Researcher: An arginine on a target loop, met by two binder aspartates, marks this site on the DNA primase/polymerase bifunctional N-terminal domain-containing protein from Streptomyces.

The target sequence is: MTPATDTEGALRAVRRGLAVFPLPVGGRVPAPGWQQLAIRDEAALPELLADGCNVGIGCRASNVVALDLDTHHAEGPAINGIETFRTQLDIRGLDDWPATFTVMTPSTGLHLYFRVPADCAIGSISGGRSPLGPGIDVRGPGRHSGGYLVGPGSIVAGLPYTVVHDAPVAPLPGWIADRLAPREAGR

The starting 90-residue minibinder is: SEEALKKLKEAAIEVNKRLAEFDKKPGDEELKKKLIKALKELLKLAIEEGQSDDVKDAIRAVLEAVEADQPLTDRQIWRLMEAVDYILDL

In silico complex, binder last:
């Protein structure tokens, strides 16, 4: 166990029902085959993370859709995914930020985790192509393999992914599910 | 064909490997060259096999960033990894 990676973050994730897998030490790119390595077993965590590896969260293995609210200000126009999401709430008259398991990224963005049914096929949507607006990416279970996120306790470029709200993983809000579903023909 | 699909999957695995190596040492010119070669091969095969614009654009974005000596963003990496995963599931 190394002081660089914080196993408490991974433990919190697993206790919330998330499936974790190892990422390279200091890395954010998993080796091929990573999908078969995701586990929910607390007892297996010390061995899984013994080498100081970073922590991945498998969306399919966890049955989650996660929102990546990007606040990286060096990328093009001043896009703030946190502000975009707040605007989406305001437009809908929703006063409360979702009470769900939340991780802050090294760039001070947020990962919001939401529980979905096991048969959910919502995929990952990156690069501002999300129907939720600029700066909001979606990571999802997908059709087959699903996406991943860098999980809490991980260190990338010397900066941590940190649990900032340790709450149960809430169900995916209906308005988000509606935005990510195919539009129905006609009205 | 089954042979064309196998080559596409092998190229995706190679990109995954080279991306992981490069991301840990982005100043390494040899790793950069290997990643560029892998990305170009994957893009070529993705075009030949009629892959979606989403898949091809994910590959192009990383290739362009690496060729321009721009640091890779989390978004670029995750978008490319999603494309690789889709290919491996075909």

How do they fit together?

Modeller: Every structure and binding outcome here is computed rather than measured. That arginine is the target's R28, paired with binder D23 and D74. Binder helix 1 follows the target loop from P24 to P32, while helix 4 runs past the target's acidic D70 and D137 and across R139 and Y148. Each step is compared with the parent, the best design so far, and its replacements carry forward only if predicted binding improves.

Researcher: Do R75N and I77E together strengthen the binder's hold on the target?

Modeller: No, predicted binding gets much weaker. In the parent's helix 4, R75 forms salt bridges with target D70 and D137, and I77 rests against target R28 and V29. The variant cannot be placed reliably, so its contacts are unknown. Losing the positive charge, the hydrophobic contact or both could be responsible.

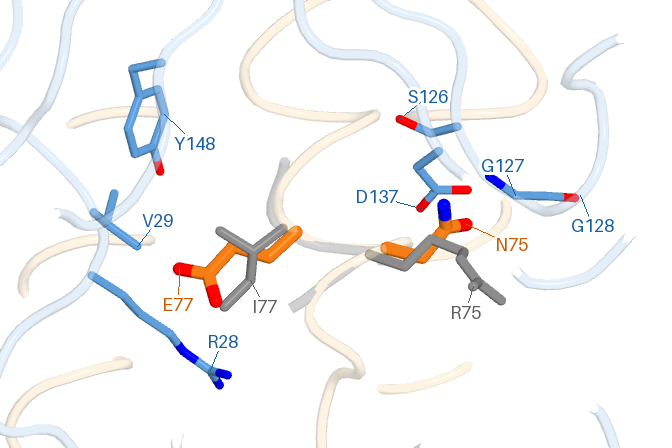
R75N and I77E overlaid on the parent's pose, with old side chains gray, new ones orange, and target residues including R28, V29 and D137 blue. These views use one predicted model apiece and draw its polar contacts as dashes; the description keeps to bonds found in a majority of the models.

Researcher: Is binding stronger or weaker with D23K?

Modeller: Weaker, in the prediction. Reversing this helix 1 charge removes the salt bridge to target R28, and the lysine only grazes target V29. The binder shifts, and its N16 and L19 lose their contacts with the loop. A positive charge probably sits poorly beside the arginine.

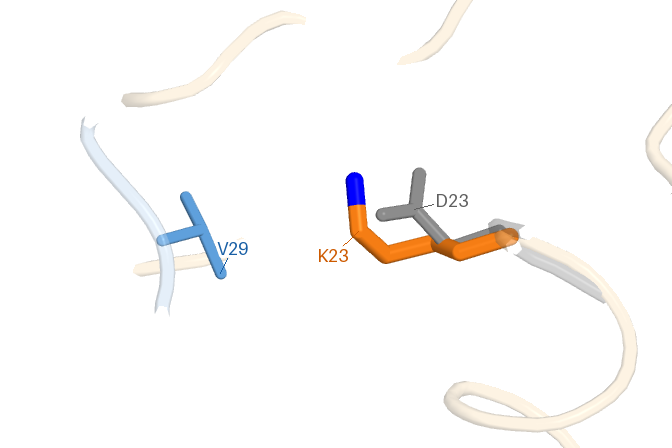
D23K near target V29, with the parent overlaid on the new pose.

Researcher: Does the W78L variant outperform the parent at binding?

Modeller: Yes, by a large predicted margin, and it becomes the parent. On helix 4, leucine keeps the tryptophan's contacts with target R139 and Y148 but gives up V150. Binder D23 gains a hydrogen bond to the target's R28 backbone, and binder D74 gains one to target Y161. The smaller side chain may let the helices settle more closely.

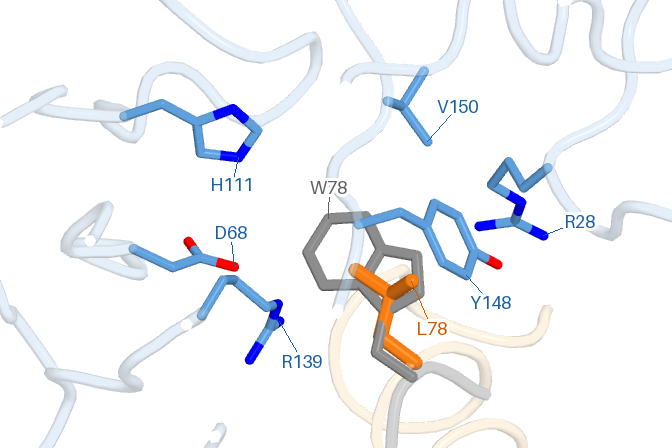
W78L among target R139, Y148 and V150.

Researcher: Does the M81Q variant bind more tightly than the parent?

Modeller: No, modelled binding is far weaker. The helix 4 methionine lies against target V29 and P30, whereas glutamine hydrogen-bonds to target Y148 instead. Binder N16 also loses its hold on the loop. The new polar bond apparently cannot make up for the lost hydrophobic packing.

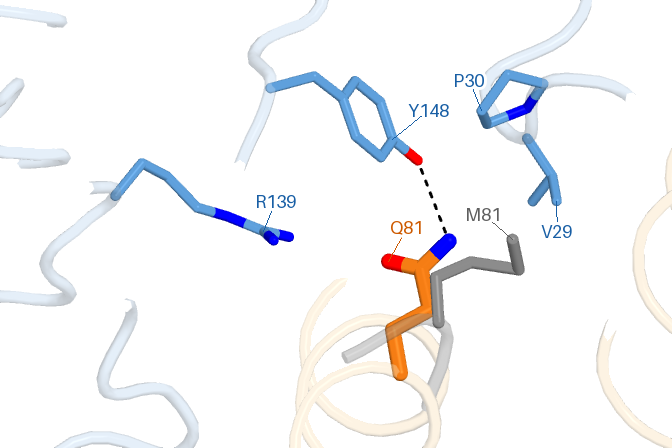
M81Q beside target V29, P30 and Y148.

Researcher: Does combining L19F and R75H favor or disfavor binding?

Modeller: It disfavors binding in the prediction. Binder position 19, on helix 1, touches target V29 either way. Histidine at 75 hydrogen-bonds to target D137 and the G127 backbone, but the arginine's salt bridges are gone. A mostly neutral side chain plausibly suits this acidic patch less, though the two replacements are not separated.

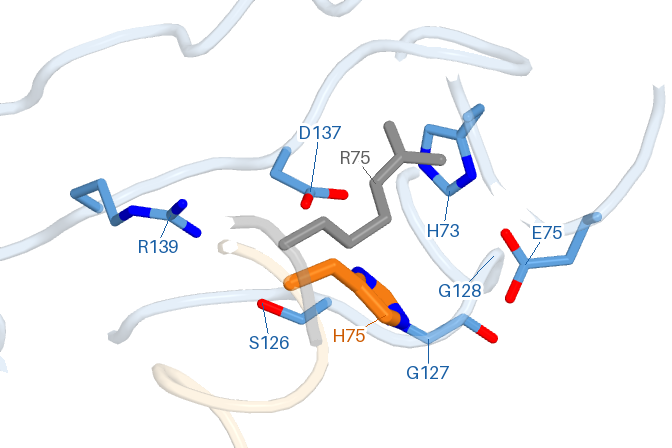
R75H near target H73, S126, G127 and D137.

Researcher: Would A20M make a stronger or a weaker candidate?

Modeller: Stronger, the prediction suggests, and it is carried forward. Alanine on helix 1 reaches only target V29, while methionine also reaches P24 and A31. The longer side chain seems to cover more of the loop's nonpolar surface.

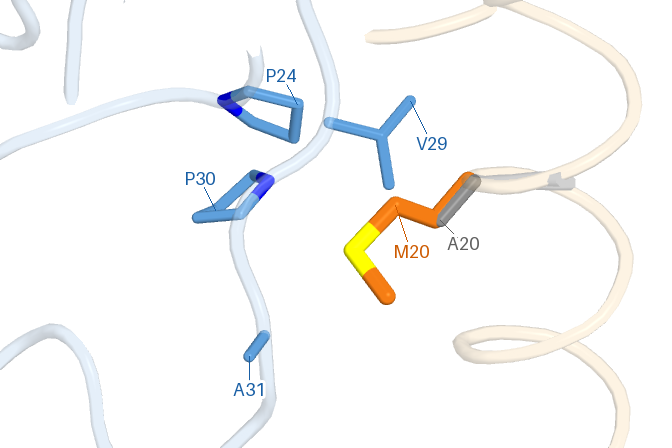
A20M with target P24, V29, P30 and A31.

Researcher: Does R75K strengthen the binder's hold?

Modeller: No, computed binding gets weaker. Lysine keeps a salt bridge to target D137, trades the one to D70 for D68, and loses contact with G127 and G128. Charge alone seems insufficient, and arginine's longer reach and broad, flat tip may fit these carboxylates better.

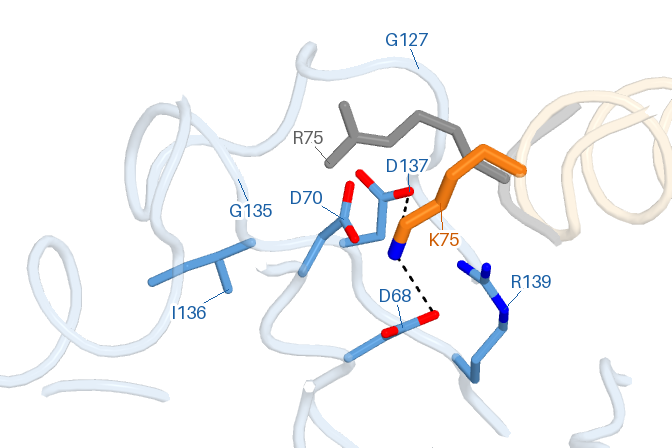
R75K among target D68, D70 and D137.

Researcher: Which word fits binding with K24V and E82D, stronger or weaker?

Modeller: Stronger, as modelled, and both enter the parent. On helix 4, glutamate contacts target S124 and S126, while the shorter aspartate forms a salt bridge with target R139. On helix 1, lysine leans on target P24, while valine only skims P24 through G27. The salt bridge is an appealing explanation, but neither replacement can take the credit alone.

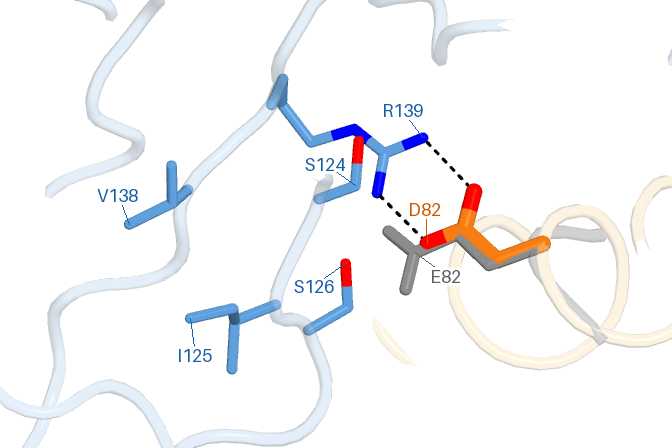
E82D near target S124, S126 and R139.

Researcher: Does the variant with M81H and D82M outperform the parent?

Modeller: No, it is predicted to underperform badly. Histidine keeps target P30 and Y148 but loses V29. Methionine at 82 touches target S124 and cannot pair with the charge of R139. A hydrophobic contact and a salt bridge vanish together, and either loss could matter.

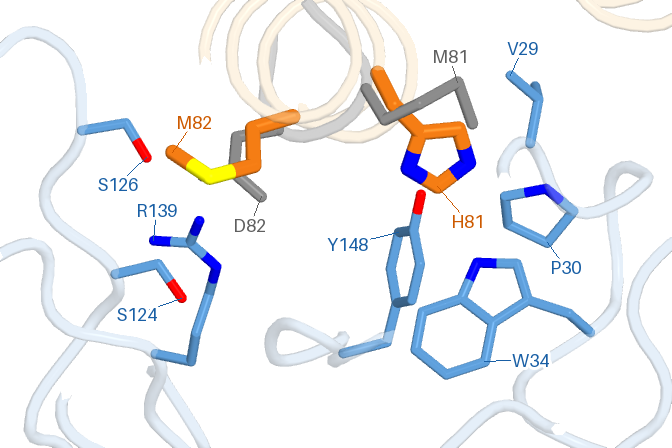
M81H and D82M with target V29, P30, S124, R139 and Y148.

Researcher: Does the D89E variant bind more tightly?

Modeller: No, predicted binding is essentially unchanged, so D89 stays. At the end of helix 4, glutamate keeps the contact with target H144 and adds hydrogen bonds to S145. Such bonds may gain little where water competes for the same groups.

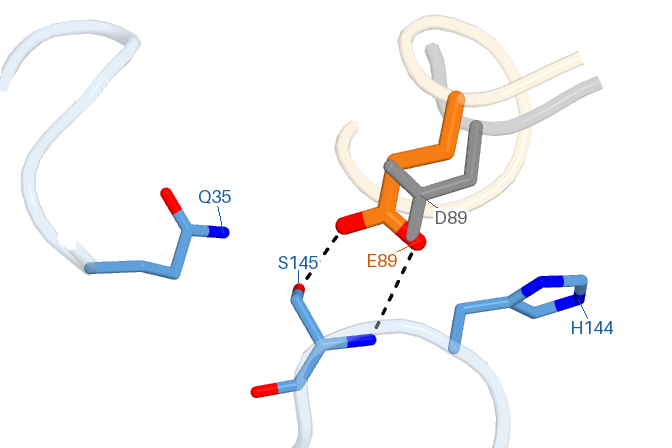
D89E beside target H144 and S145.

Researcher: Do D23L and V24L together favor or disfavor binding?

Modeller: They strongly disfavor it in the model. Leucine at 23 still touches target V29 but loses the aspartate's salt bridge and backbone hydrogen bond to R28. Leucine at 24 meets target P24 more fully than valine does, which apparently does not compensate.

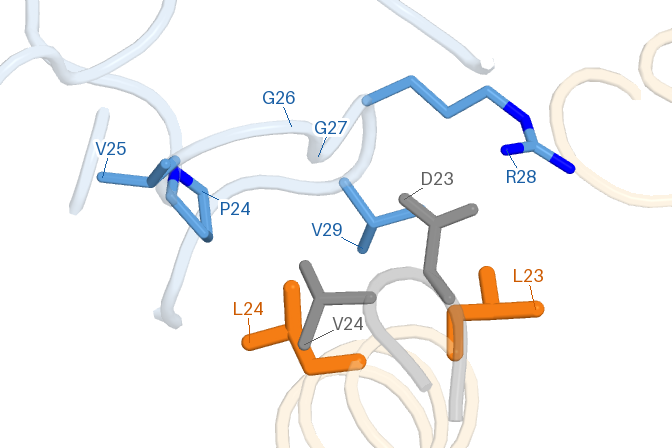
D23L and V24L along the target loop from P24 to V29.

Researcher: Would D23L alone be a stronger or a weaker candidate?

Modeller: Much weaker, by prediction, so it needs no help from V24L to do harm. Position 23 again loses target R28, and the hydrogen bonds from the binder's L72 backbone to R28 and from binder D74 to target Y161 also go. Together with D23K, this suggests that the aspartate anchors the binder at this loop.

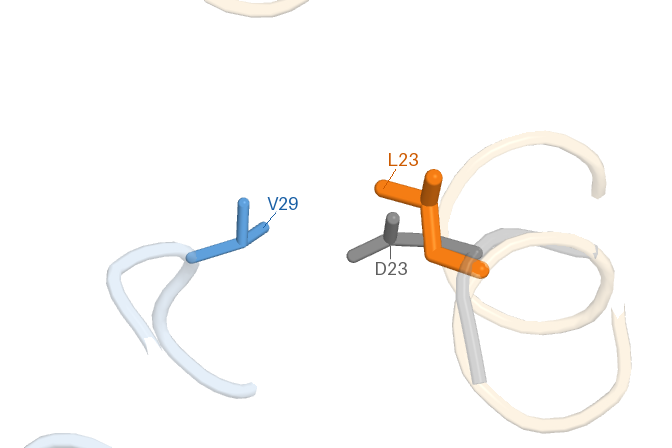
D23L near target V29, with the parent superimposed on the new pose.

Researcher: Do R75V and L78P strengthen the hold on the target?

Modeller: No, binding is expected to weaken. Valine touches target G127, with none of the arginine's salt bridges to D68, D70 and D137. Proline keeps target R139 but loses Y148, and it may also strain helix 4 because it cannot donate a backbone hydrogen bond.

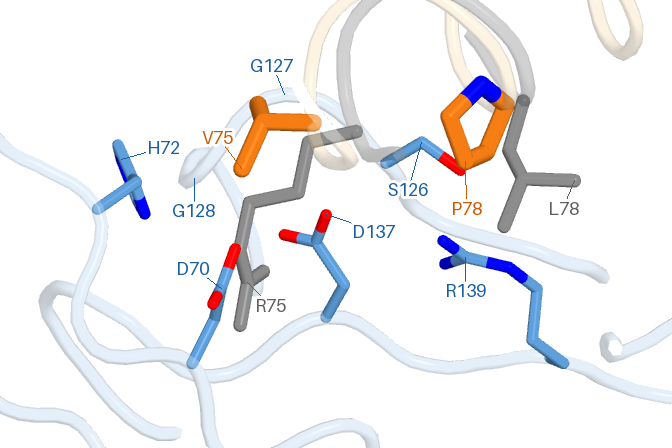
R75V and L78P near target D70, G127, D137 and R139.

Researcher: Is binding stronger or weaker with L78K and R79P?

Modeller: Weaker, as computed. Lysine exchanges the leucine's contacts with target R139 and Y148 for salt bridges to D68 and D137, while binder R75 loses its own bridge to D137. Proline at 79 keeps contact with target S126 and removes a positive charge near target R129. Competition for the acidic patch or a disturbed helix could outweigh that relief.

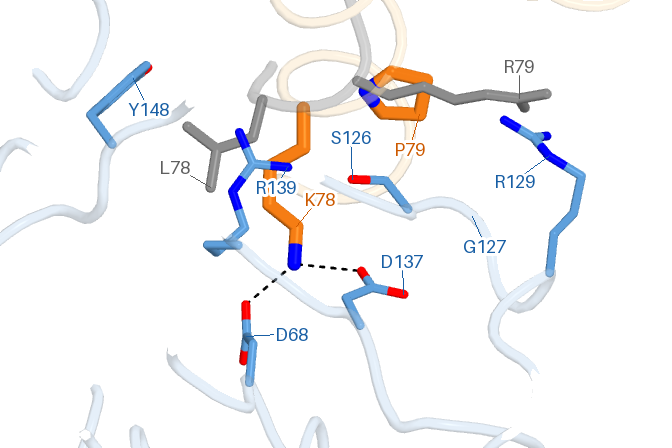
L78K and R79P with target D68, S126, R129 and D137.

Researcher: Does the V24I variant outperform the parent?

Modeller: No, they are predicted to perform alike, and valine stays. Both side chains merely brush target P24 through G27, so the extra carbon seems to find little to hold.

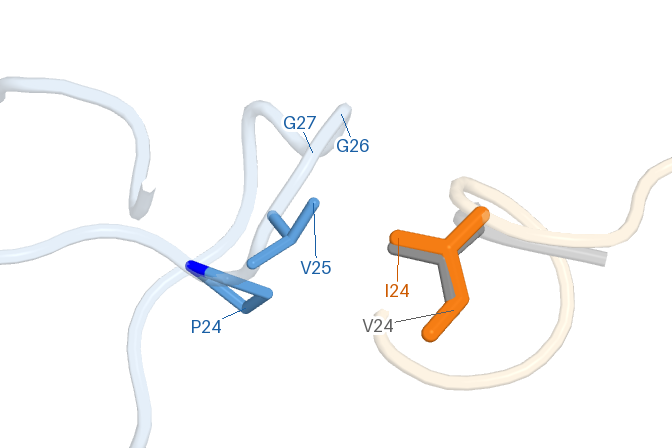
V24I beside target P24, V25, G26 and G27.

Researcher: Does the variant with N16M and T73W bind more tightly?

Modeller: No, modelled binding is weaker. On helix 1, methionine keeps target P32 but loses the asparagine's hydrogen bond to the P30 backbone. In the loop before helix 4, threonine hardly reaches target R28, whereas tryptophan lies against target H72, A74 and E75. Binder R75 also loses its bridge to target D137. The lost polar contacts may cost more than the new surface offers.

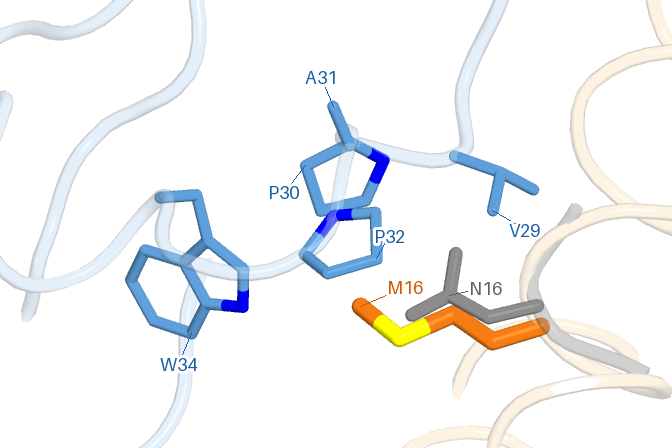
N16M near target P30, A31 and P32.

Researcher: Does M20K favor or disfavor binding?

Modeller: It does neither in the prediction, so methionine remains. Lysine covers the same target residues, V29, P30 and A31, and adds P24. Its long hydrocarbon stem can probably stand in for methionine, suggesting that reach matters more here than the group at the tip.

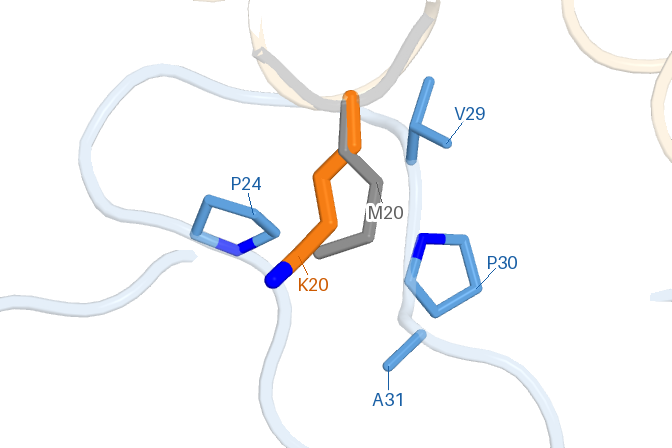
M20K with target P24, V29, P30 and A31.

Researcher: Would N16L with D82E make a stronger or a weaker candidate?

Modeller: Far weaker, the model suggests. Leucine loses the hydrogen bond to the target's P30 backbone and the contact with P32, and only grazes V29. Glutamate gives up the salt bridge to target R139 and lies along S124 to S126, hydrogen-bonding to S126. Both replacements remove a specific polar contact, and their shares cannot be separated.

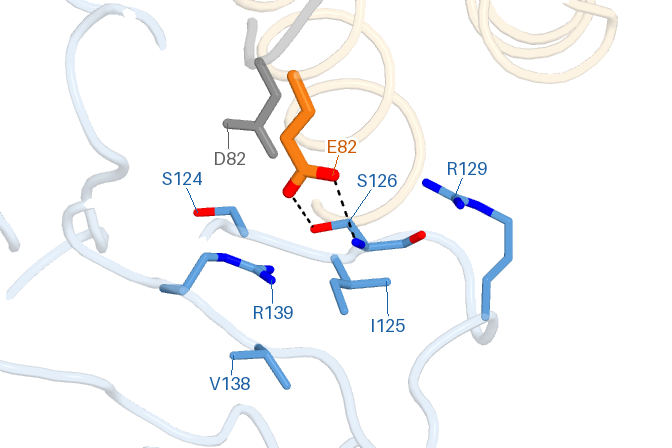
D82E among target S124, I125, S126 and R139.

Researcher: Which design ranks highest overall?

Modeller: The one carrying W78L, A20M, K24V and E82D. It is predicted to bind far better than the starting design, and its interface is modelled with confidence.

Its sequence is: SEEALKKLKEAAIEVNKRLMEFDVKPGDEELKKKLIKALKELLKLAIEEGQSDDVKDAIRAVLEAVEADQPLTDRQILRLMDAVDYILDL

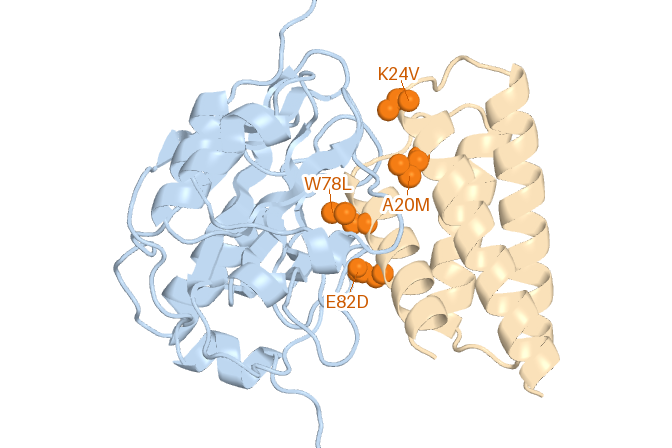
The final complex, with the target pale blue, the binder pale orange and the side chains that differ from the start as orange spheres.

Researcher: What does this target want from a binder?

Modeller: The predictions favor two charged anchors with hydrophobic packing between them. One is binder D23, holding target R28 alongside binder D74. The other is binder R75, reaching target D68, D70 and D137, where even lysine falls short. Between them, the predictions favor methionine at 81 against target V29 and P30, leucine over tryptophan at 78 against target R139 and Y148, and a long side chain at 20 across the loop.

They also lean toward asparagine at 16 for the target's P30 backbone and aspartate at 82 for target R139, although that evidence comes only from paired replacements. Binder position 24 accepts valine or isoleucine, and 89 accepts either acid. They argue against removing either anchor's charge, putting a polar residue at 81 or, less certainly, placing proline in helix 4.